Side-chain replacements in a minibinder for a bacterial sulfur carrier

The starting design was a 93-residue minibinder modelled against the sulfur carrier subunit of bacterial molybdopterin synthase. All structures and binding effects described here were computed, and confirming them would require experiments.

Target sequence: MAVKVRIPTPLQRLTQGKEEVEGKPGTVIELINDLETKYPGIAERISEGGKVRRFVNVYVNEEDIRFLQAEQTLVKDGDEVSIVPAIAGGK

Starting binder sequence: GVRITSLRRVDEDENGVLYYFTLEADYDIDEDDYDNDDVLKKLLFALAKAAKDVLSERLGVSPSSFDVLPYIRNKRPVVDVAYSGGRVELDLQ

Here is the predicted structure of the unmutated complex.
Amino acid sequence: MAVKVRIPTPLQRLTQGKEEVEGKPGTVIELINDLETKYPGIAERISEGGKVRRFVNVYVNEEDIRFLQAEQTLVKDGDEVSIVPAIAGGK
Amino acid sequence: GVRITSLRRVDEDENGVLYYFTLEADYDIDEDDYDNDDVLKKLLFALAKAAKDVLSERLGVSPSSFDVLPYIRNKRPVVDVAYSGGRVELDLQ
Repeated sequence: MAVKVRIPTPLQRLTQGKEEVEGKPGTVIELINDLETKYPGIAERISEGGKVRRFVNVYVNEEDIRFLQAEQTLVKDGDEVSIVPAIAGGK
Repeated sequence: GVRITSLRRVDEDENGVLYYFTLEADYDIDEDDYDNDDVLKKLLFALAKAAKDVLSERLGVSPSSFDVLPYIRNKRPVVDVAYSGGRVELDLQ
């Protein structure tokens, strides 16, 4: 039972070089917290105070969570989550 | 300006050489600027550009060769950077 999470290149040092990792189903913020337990330091780059950072975009199956339920968007087994910097450097 | 505060080179393997940098601004964001999304966006964009420019000059490659993620740690603008364009000569400071 897993959510596939695509990691932006600048953060892949924290995921041991992996561009795609697994996380537990749940809300987006719960998924980020799960990633932090596996890859210390990653939550600081993606979120602050229980919210995704204002200049980081998160997509669930190619839909921006800001058009869903934001940090409370549910992510299920088999979903794909992408974490994308919103400022410069563009992948 | 910005300065390199961390550098990690992943040794060459079948995927080539990968470099990770962390750069920090030499200033802290004041509280009023932190709460202003337009100001913060401009600061983080300028930091990301400055980081690419500094690294581009030192490595002799295009600024577009870098993937960046700017963020803030304890009011200090920071940017994580990755470069996977192959082995380069690094002369730091």

The binder's third strand ran across the target, placing Leu69 against the target's Pro10, Leu11, Arg45 and Pro85, and Tyr71 and Arg73 beside the charged target pair Glu44 and Arg45. Its first helix covered the target's Phe55 and Ile87, while its first two strands reached the target's Gln12 and Arg13. Each new design was made from, and compared with, the best one so far, called the reference.

With Tyr34Phe in place, the binder was predicted to underperform the starting reference. In a binder loop, Tyr34 had formed a hydrogen bond to the target's Glu48 and a backbone hydrogen bond to its Arg54. Phenylalanine keeps the ring but lacks the hydroxyl, so losing the Glu48 bond was a plausible cause, although the variant could not be placed reliably on the target.

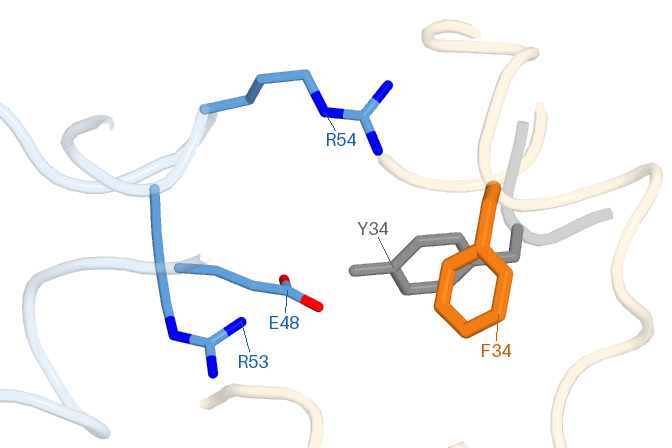
Tyr34Phe near target Glu48, Arg53 and Arg54, with the old side chain gray, the new one orange and target residues blue. In every panel, a dashed line is a polar contact in that particular model; the text counts only contacts that most of the models share.

When Leu69Phe was made, predicted recognition of the target improved. The phenylalanine kept the leucine's contacts and also reached the target's Pro8 and Val56, while binder Asp80 gained contact with target Leu11. The larger ring probably filled this mostly nonpolar pocket more completely. This design became the reference.

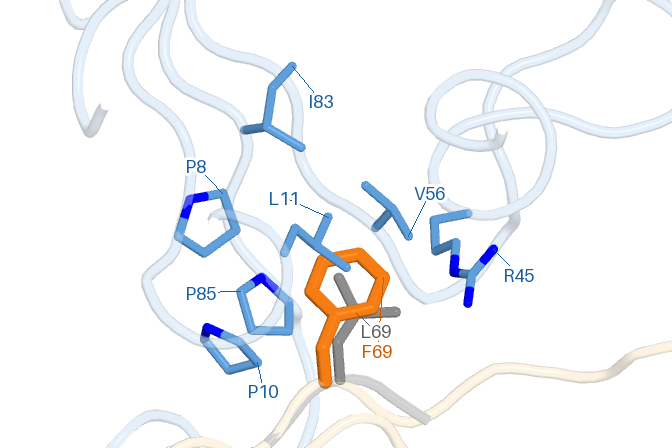
Leu69Phe among target Pro8, Pro10, Leu11, Arg45, Val56 and Pro85.

For the Ala82Phe variant, the modelled interface bound far worse. Ala82, on the binder's fourth strand, had rested against the target's Thr9. The ring touched both Thr9 and Pro10, and binder Val68 shifted from target Ala88 to Gly89. The added bulk may have nudged the binder out of a close fit, and alanine was kept.

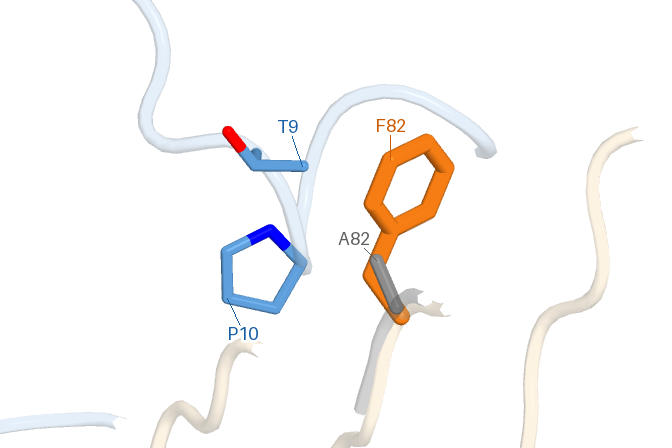
Ala82Phe beside target Thr9 and Pro10.

Phe69Trp + Tyr71Thr was predicted to be strongly unfavorable for binding. Tryptophan extended the pocket contacts to the target's Ile83 and Val84 and hydrogen-bonded to the backbone of its Arg45. Tyr71 had lain against target Glu44, Arg45 and Arg53, with a hydrogen bond to Arg45, whereas the short threonine only grazed Arg53. Either crowding at position 69 or lost packing at 71 could have contributed, and neither replacement was kept.

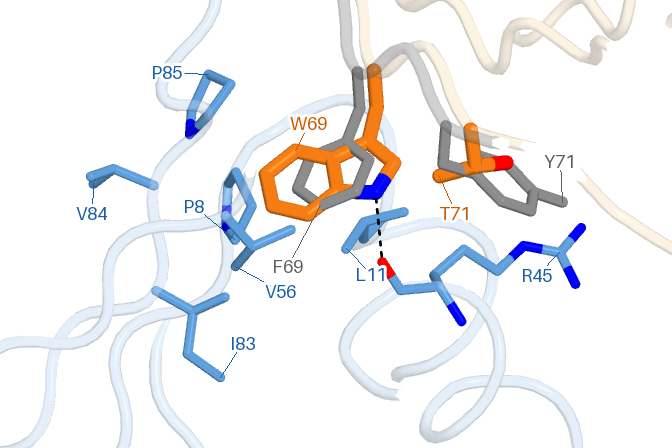
Phe69Trp + Tyr71Thr with target Pro8, Leu11, Arg45, Val56, Ile83, Val84 and Pro85.

With Tyr20Gln + Lys52Glu + Arg73His in place, the binder was predicted to fall far short of the reference. Tyr20, on the second strand, had leaned on the target's Gln12 and Arg13, Lys52 in the helix had brushed target Ala88, and Arg73 had formed a salt bridge with target Glu44. Glutamine lacks a ring and histidine is mostly uncharged, so both packing and charge pairing may have suffered. No dependable model of the complex emerged to test this.

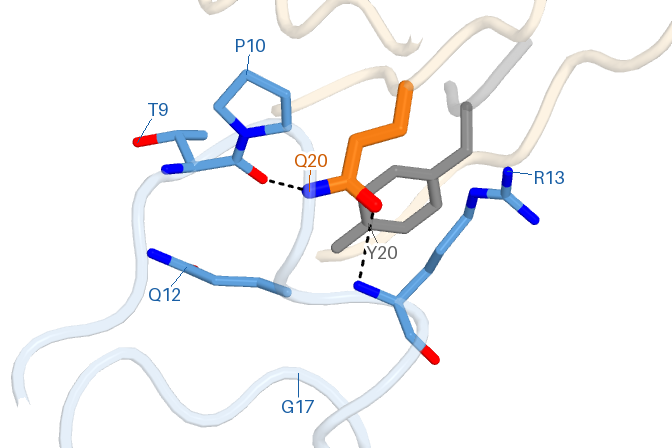
Tyr20Gln near target Pro10, Gln12 and Arg13.

When Tyr20Ile + Tyr71Asn was introduced, computed recognition deteriorated sharply. Ile20 touched the target's Pro10 and Arg13 but no longer its Gln12. Asn71 hydrogen-bonded to the backbone of target Arg45 but gave up the tyrosine's packing. Binder Asp67, Val68 and Phe69 also lost contact with target Thr9, Ala88 and Arg45, respectively, suggesting a loosening of the third strand that could not be assigned to either replacement alone.

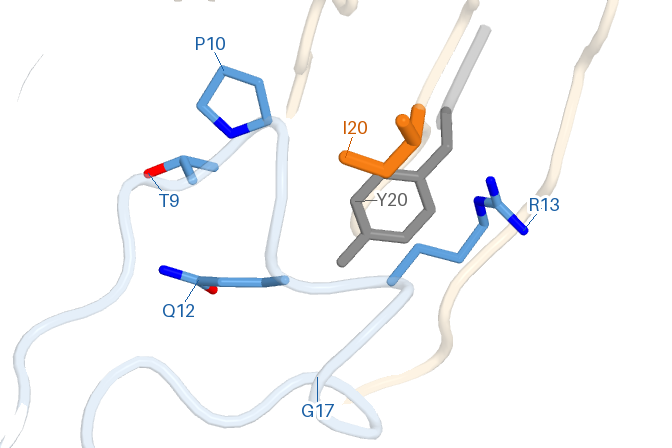
Tyr20Ile near target Pro10, Gln12 and Arg13.

For the Asp67Met + Arg73Glu variant, predicted binding was much weaker, and the binder's position on the target was uncertain. Asp67 had sat against the target's Thr9 and Pro10, and Arg73 had paired with its Glu44, despite lying near the like-charged Arg45. A glutamate at 73 would turn attraction to Glu44 into repulsion, though the methionine may also have played a part.

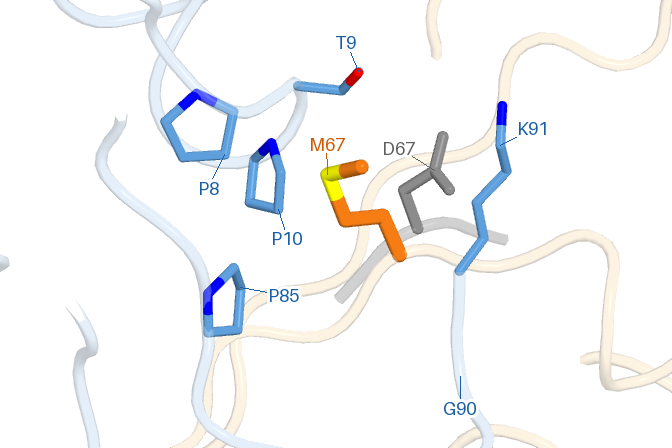
Asp67Met near target Thr9, Pro10, Gly90 and Lys91.

Phe69Trp alone was computed to be unfavorable for binding. The indole again reached target Ile83 and Val84 and bonded to the Arg45 backbone, and binder Ser6 and Thr22 gained hydrogen bonds to target Arg13, but binder Asp80 lost contact with target Leu11. More contacts did not make a better design, perhaps because tryptophan was too large to sit comfortably in the pocket. The loss was smaller than with Phe69Trp + Tyr71Thr, implying that the threonine had carried a cost of its own.

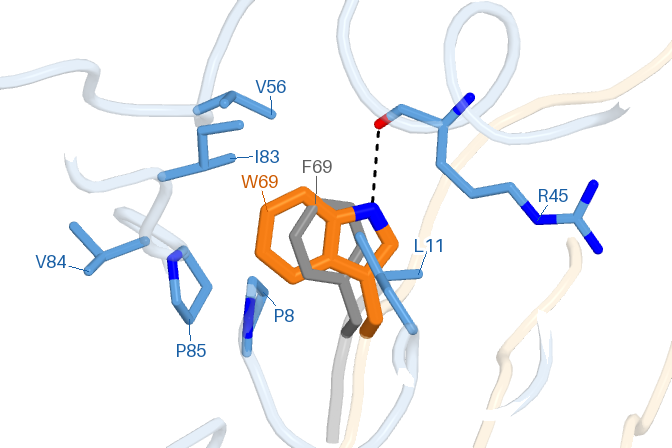
Phe69Trp among target Pro8, Leu11, Arg45, Val56, Ile83, Val84 and Pro85.

With Leu7Arg in place, the binder was expected to match the reference. Neither side chain at this first-strand position made a lasting contact with the target, which probably explained why so large a chemical change mattered so little. The Leu69Phe design remained the reference.

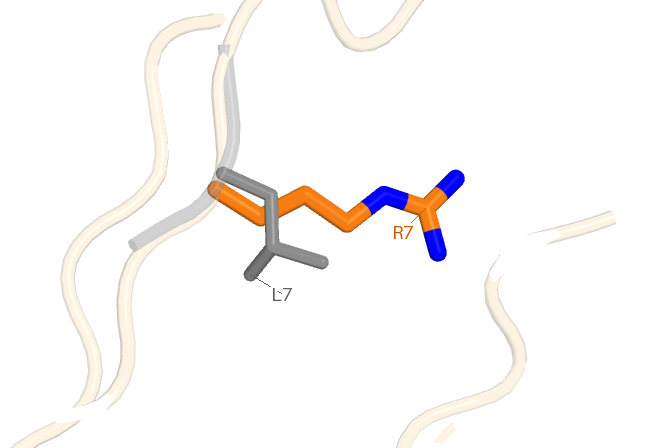
Leu7Arg, with no target residue near enough to be drawn.

When Pro70Phe was made, modelled recognition deteriorated. Both residues touched the target's Ile87. Binder Lys52 and Val68 gained contacts with target Gly89, while Val68 left target Ala88 and binder Asp67 left target Thr9. Proline restricts the backbone, and it may have held the third strand in a shape that suited its neighbors.

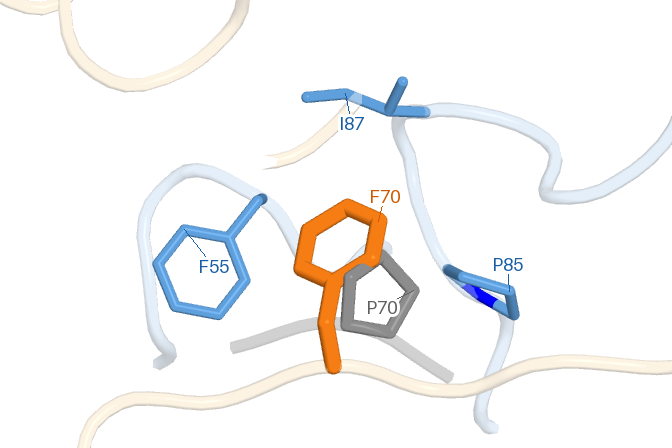
Pro70Phe beside target Phe55, Pro85 and Ile87.

For the Leu40Ser + Lys41Phe + Ala82Lys variant, the interface was predicted to bind far worse. Each position kept its target partners: Phe55 for residue 40, Phe55 and Ile87 for residue 41, and Thr9 for residue 82. However, binder Phe45 lost target Ile87, and binder Val68 lost target Ala88. A small polar serine is poor cover for an aromatic ring, and lysine again put bulk at position 82, but these possible costs could not be separated.

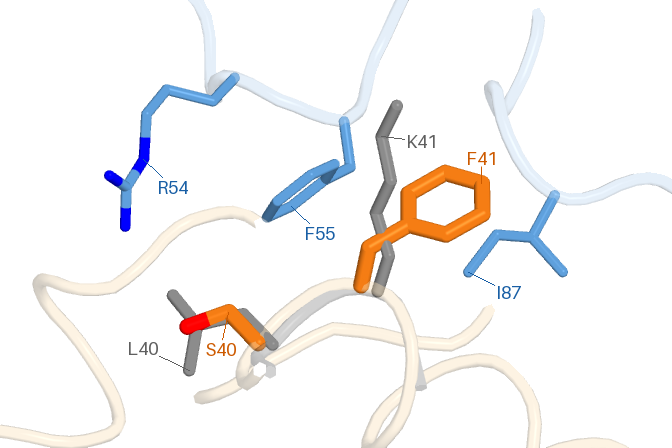
Leu40Ser + Lys41Phe near target Arg54, Phe55 and Ile87.

Tyr34Phe + Asp37Pro + Asp80Pro was strongly unfavorable for predicted binding and gave no trustworthy arrangement of the complex. Asp37 and Asp80 had formed salt bridges with the target's Arg54 and Arg45, respectively. The prolines removed both charges and, lacking a backbone amide hydrogen, could also have disturbed the first helix and fourth strand. These changes came on top of a replacement that had already fared poorly alone.

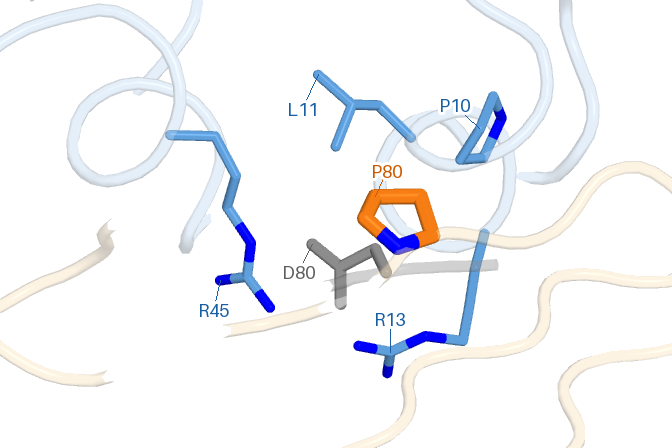
Asp80Pro, with the variant laid onto the earlier design's pose, near target Pro10, Leu11, Arg13 and Arg45.

With Leu44Ala in place, the binder was predicted to underperform the reference. Leu44 had spanned the target's Phe55 and Ile87, whereas alanine reached only Phe55. Along the same helix, Lys41 lost target Phe55 and Phe45 lost target Ile87. New contacts with the target's Arg13 and Arg54 apparently did not make up for the thinner nonpolar packing.

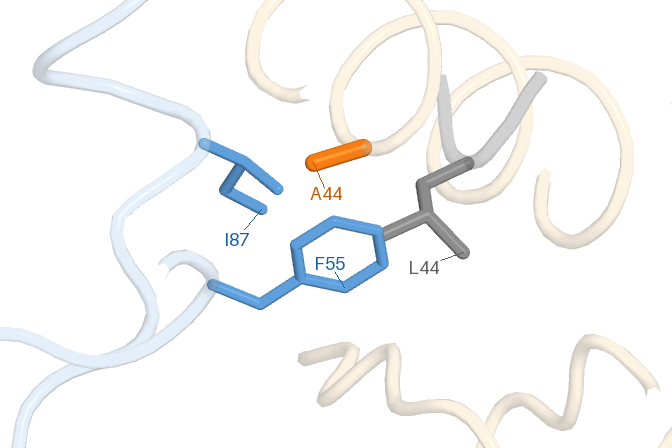
Leu44Ala beside target Phe55 and Ile87.

When Arg8Asp + Asp67Phe + Val68Ile was introduced, computed recognition continued essentially unaltered. On the first strand, Asp8 made a salt bridge with target Arg13, which the arginine had merely touched. Phe67 added the target's Lys91 to its contacts with Thr9 and Pro10, and Ile68 stayed on target Ala88. The contacts did not explain why these apparent gains brought no benefit, and the replacements were not carried forward.

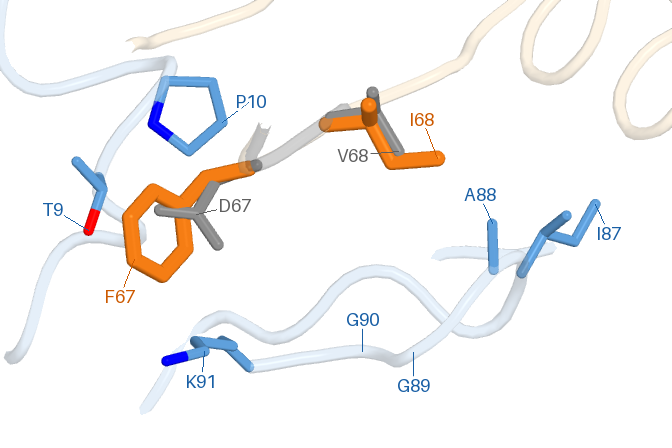
Asp67Phe + Val68Ile near target Thr9, Pro10, Ala88 and Lys91.

For the Asp32Ala + Tyr71Ile variant, the modelled interface bound better. Loop position 32 had no persistent target contact before or after. Ile71 still lay against the target's Arg45 and Arg53, although the hydrogen bond and the Glu44 contact were gone, and binder Phe69 exchanged target Arg45 for Ile83. Arginine has a nonpolar stem beneath its charged tip, which isoleucine may cover better than threonine or asparagine can, but a contribution from Asp32Ala could not be excluded. Both replacements entered the new reference.

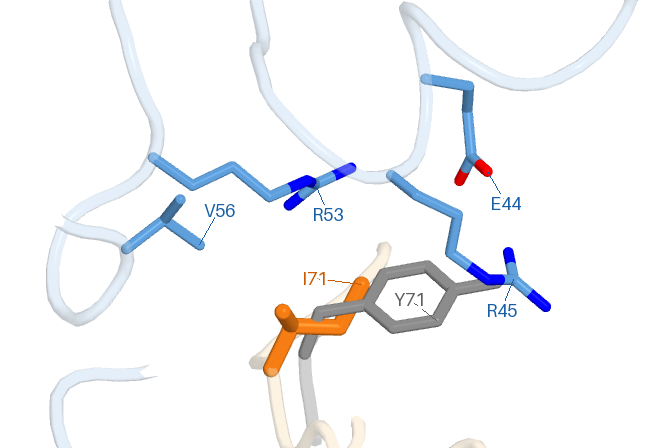
Tyr71Ile near target Glu44, Arg45, Arg53 and Val56.

Phe45Tyr + Ile71Trp + Arg73Lys was predicted to be favorable for binding. Tyr45 stayed on the target's Ile87, and Trp71 spread across its Glu44, Arg45 and Arg53. Lys73 kept the salt bridge to target Glu44 without the arginine's close approach to target Arg45. Binder Tyr34 also recovered its hydrogen bond to target Glu48, and Phe69 its contact with target Arg45. Broader packing and less repulsion were plausible reasons, though no replacement was tested alone. All three were carried forward.

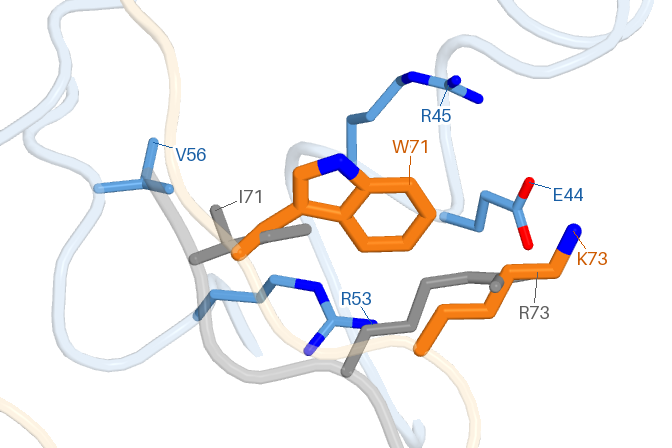
Ile71Trp + Arg73Lys near target Glu44, Arg45, Arg53 and Val56.

With Leu18Thr in place, the binder was computed to match this reference. Neither residue at this second-strand position engaged the target steadily. The bond between binder Tyr34 and target Glu48 disappeared without evident cost, a caution against explaining the Tyr34Phe result by that bond alone. Leucine was retained.

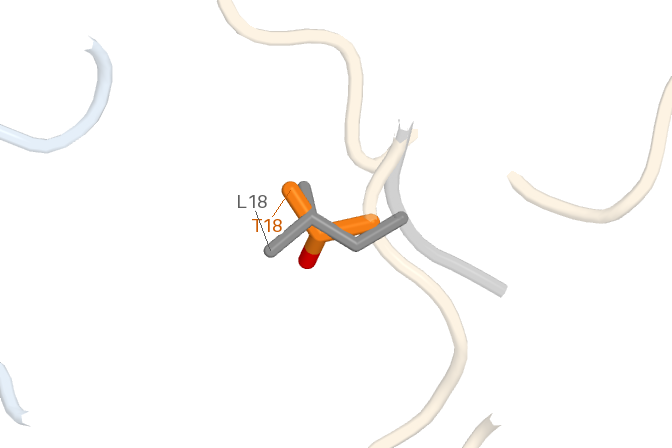
Leu18Thr, with no target residue near enough to be drawn.

When Lys41Ala was made, predicted recognition remained about the same. Alanine kept the lysine's contact with target Phe55 but no longer reached Ile87, and binder Val68 regained target Ala88. Unlike Leu44, a helical turn away, this long side chain seemed dispensable. The reference was left unchanged.

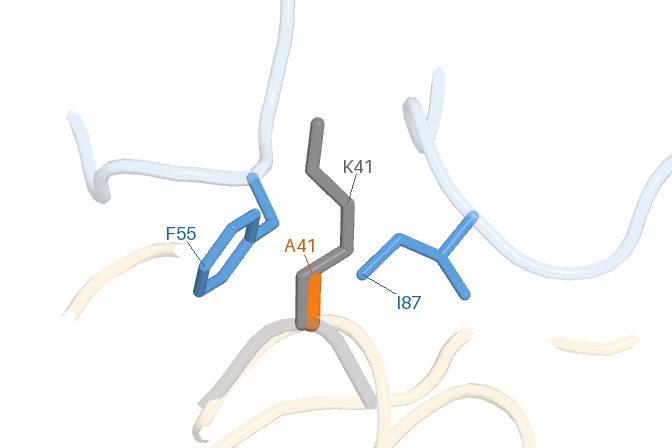
Lys41Ala beside target Phe55 and Ile87.

The best design overall therefore carried Asp32Ala + Phe45Tyr + Leu69Phe + Tyr71Trp + Arg73Lys relative to the start. It was predicted to bind far better than the starting design, and its interface was modelled with confidence.

Final binder sequence: GVRITSLRRVDEDENGVLYYFTLEADYDIDEADYDNDDVLKKLLYALAKAAKDVLSERLGVSPSSFDVFPWIKNKRPVVDVAYSGGRVELDLQ

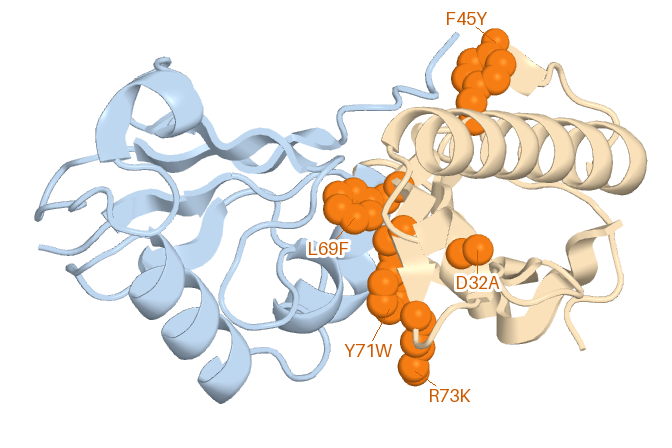
The final complex, with the target pale blue, the binder pale orange and side chains that differ from the start shown as orange spheres.

Against this target, the predictions favored a binder anchored by its third strand. Position 69 did best with phenylalanine, rather than leucine or tryptophan, in the pocket around the target's Pro10, Leu11, Val56 and Pro85. The better designs had isoleucine or tryptophan at 71, lying across target Arg45 and Arg53, and a positive residue at 73 facing target Glu44. Around this core, the predictions favored keeping proline at 70, tyrosine at 34, a small residue at 82, and leucine at 44 against the target's Phe55 and Ile87. Binder Tyr20, Asp37 and Asp80 also seemed worth preserving, although they were replaced only in combinations, while positions 7, 18 and 41 tolerated change. The predictions argued against bulk at 82, overfilling the pocket at 69 and trimming 44, and, less directly, against short polar residues at 71, loss of the positive charge at 73, and new prolines in the helix or strands.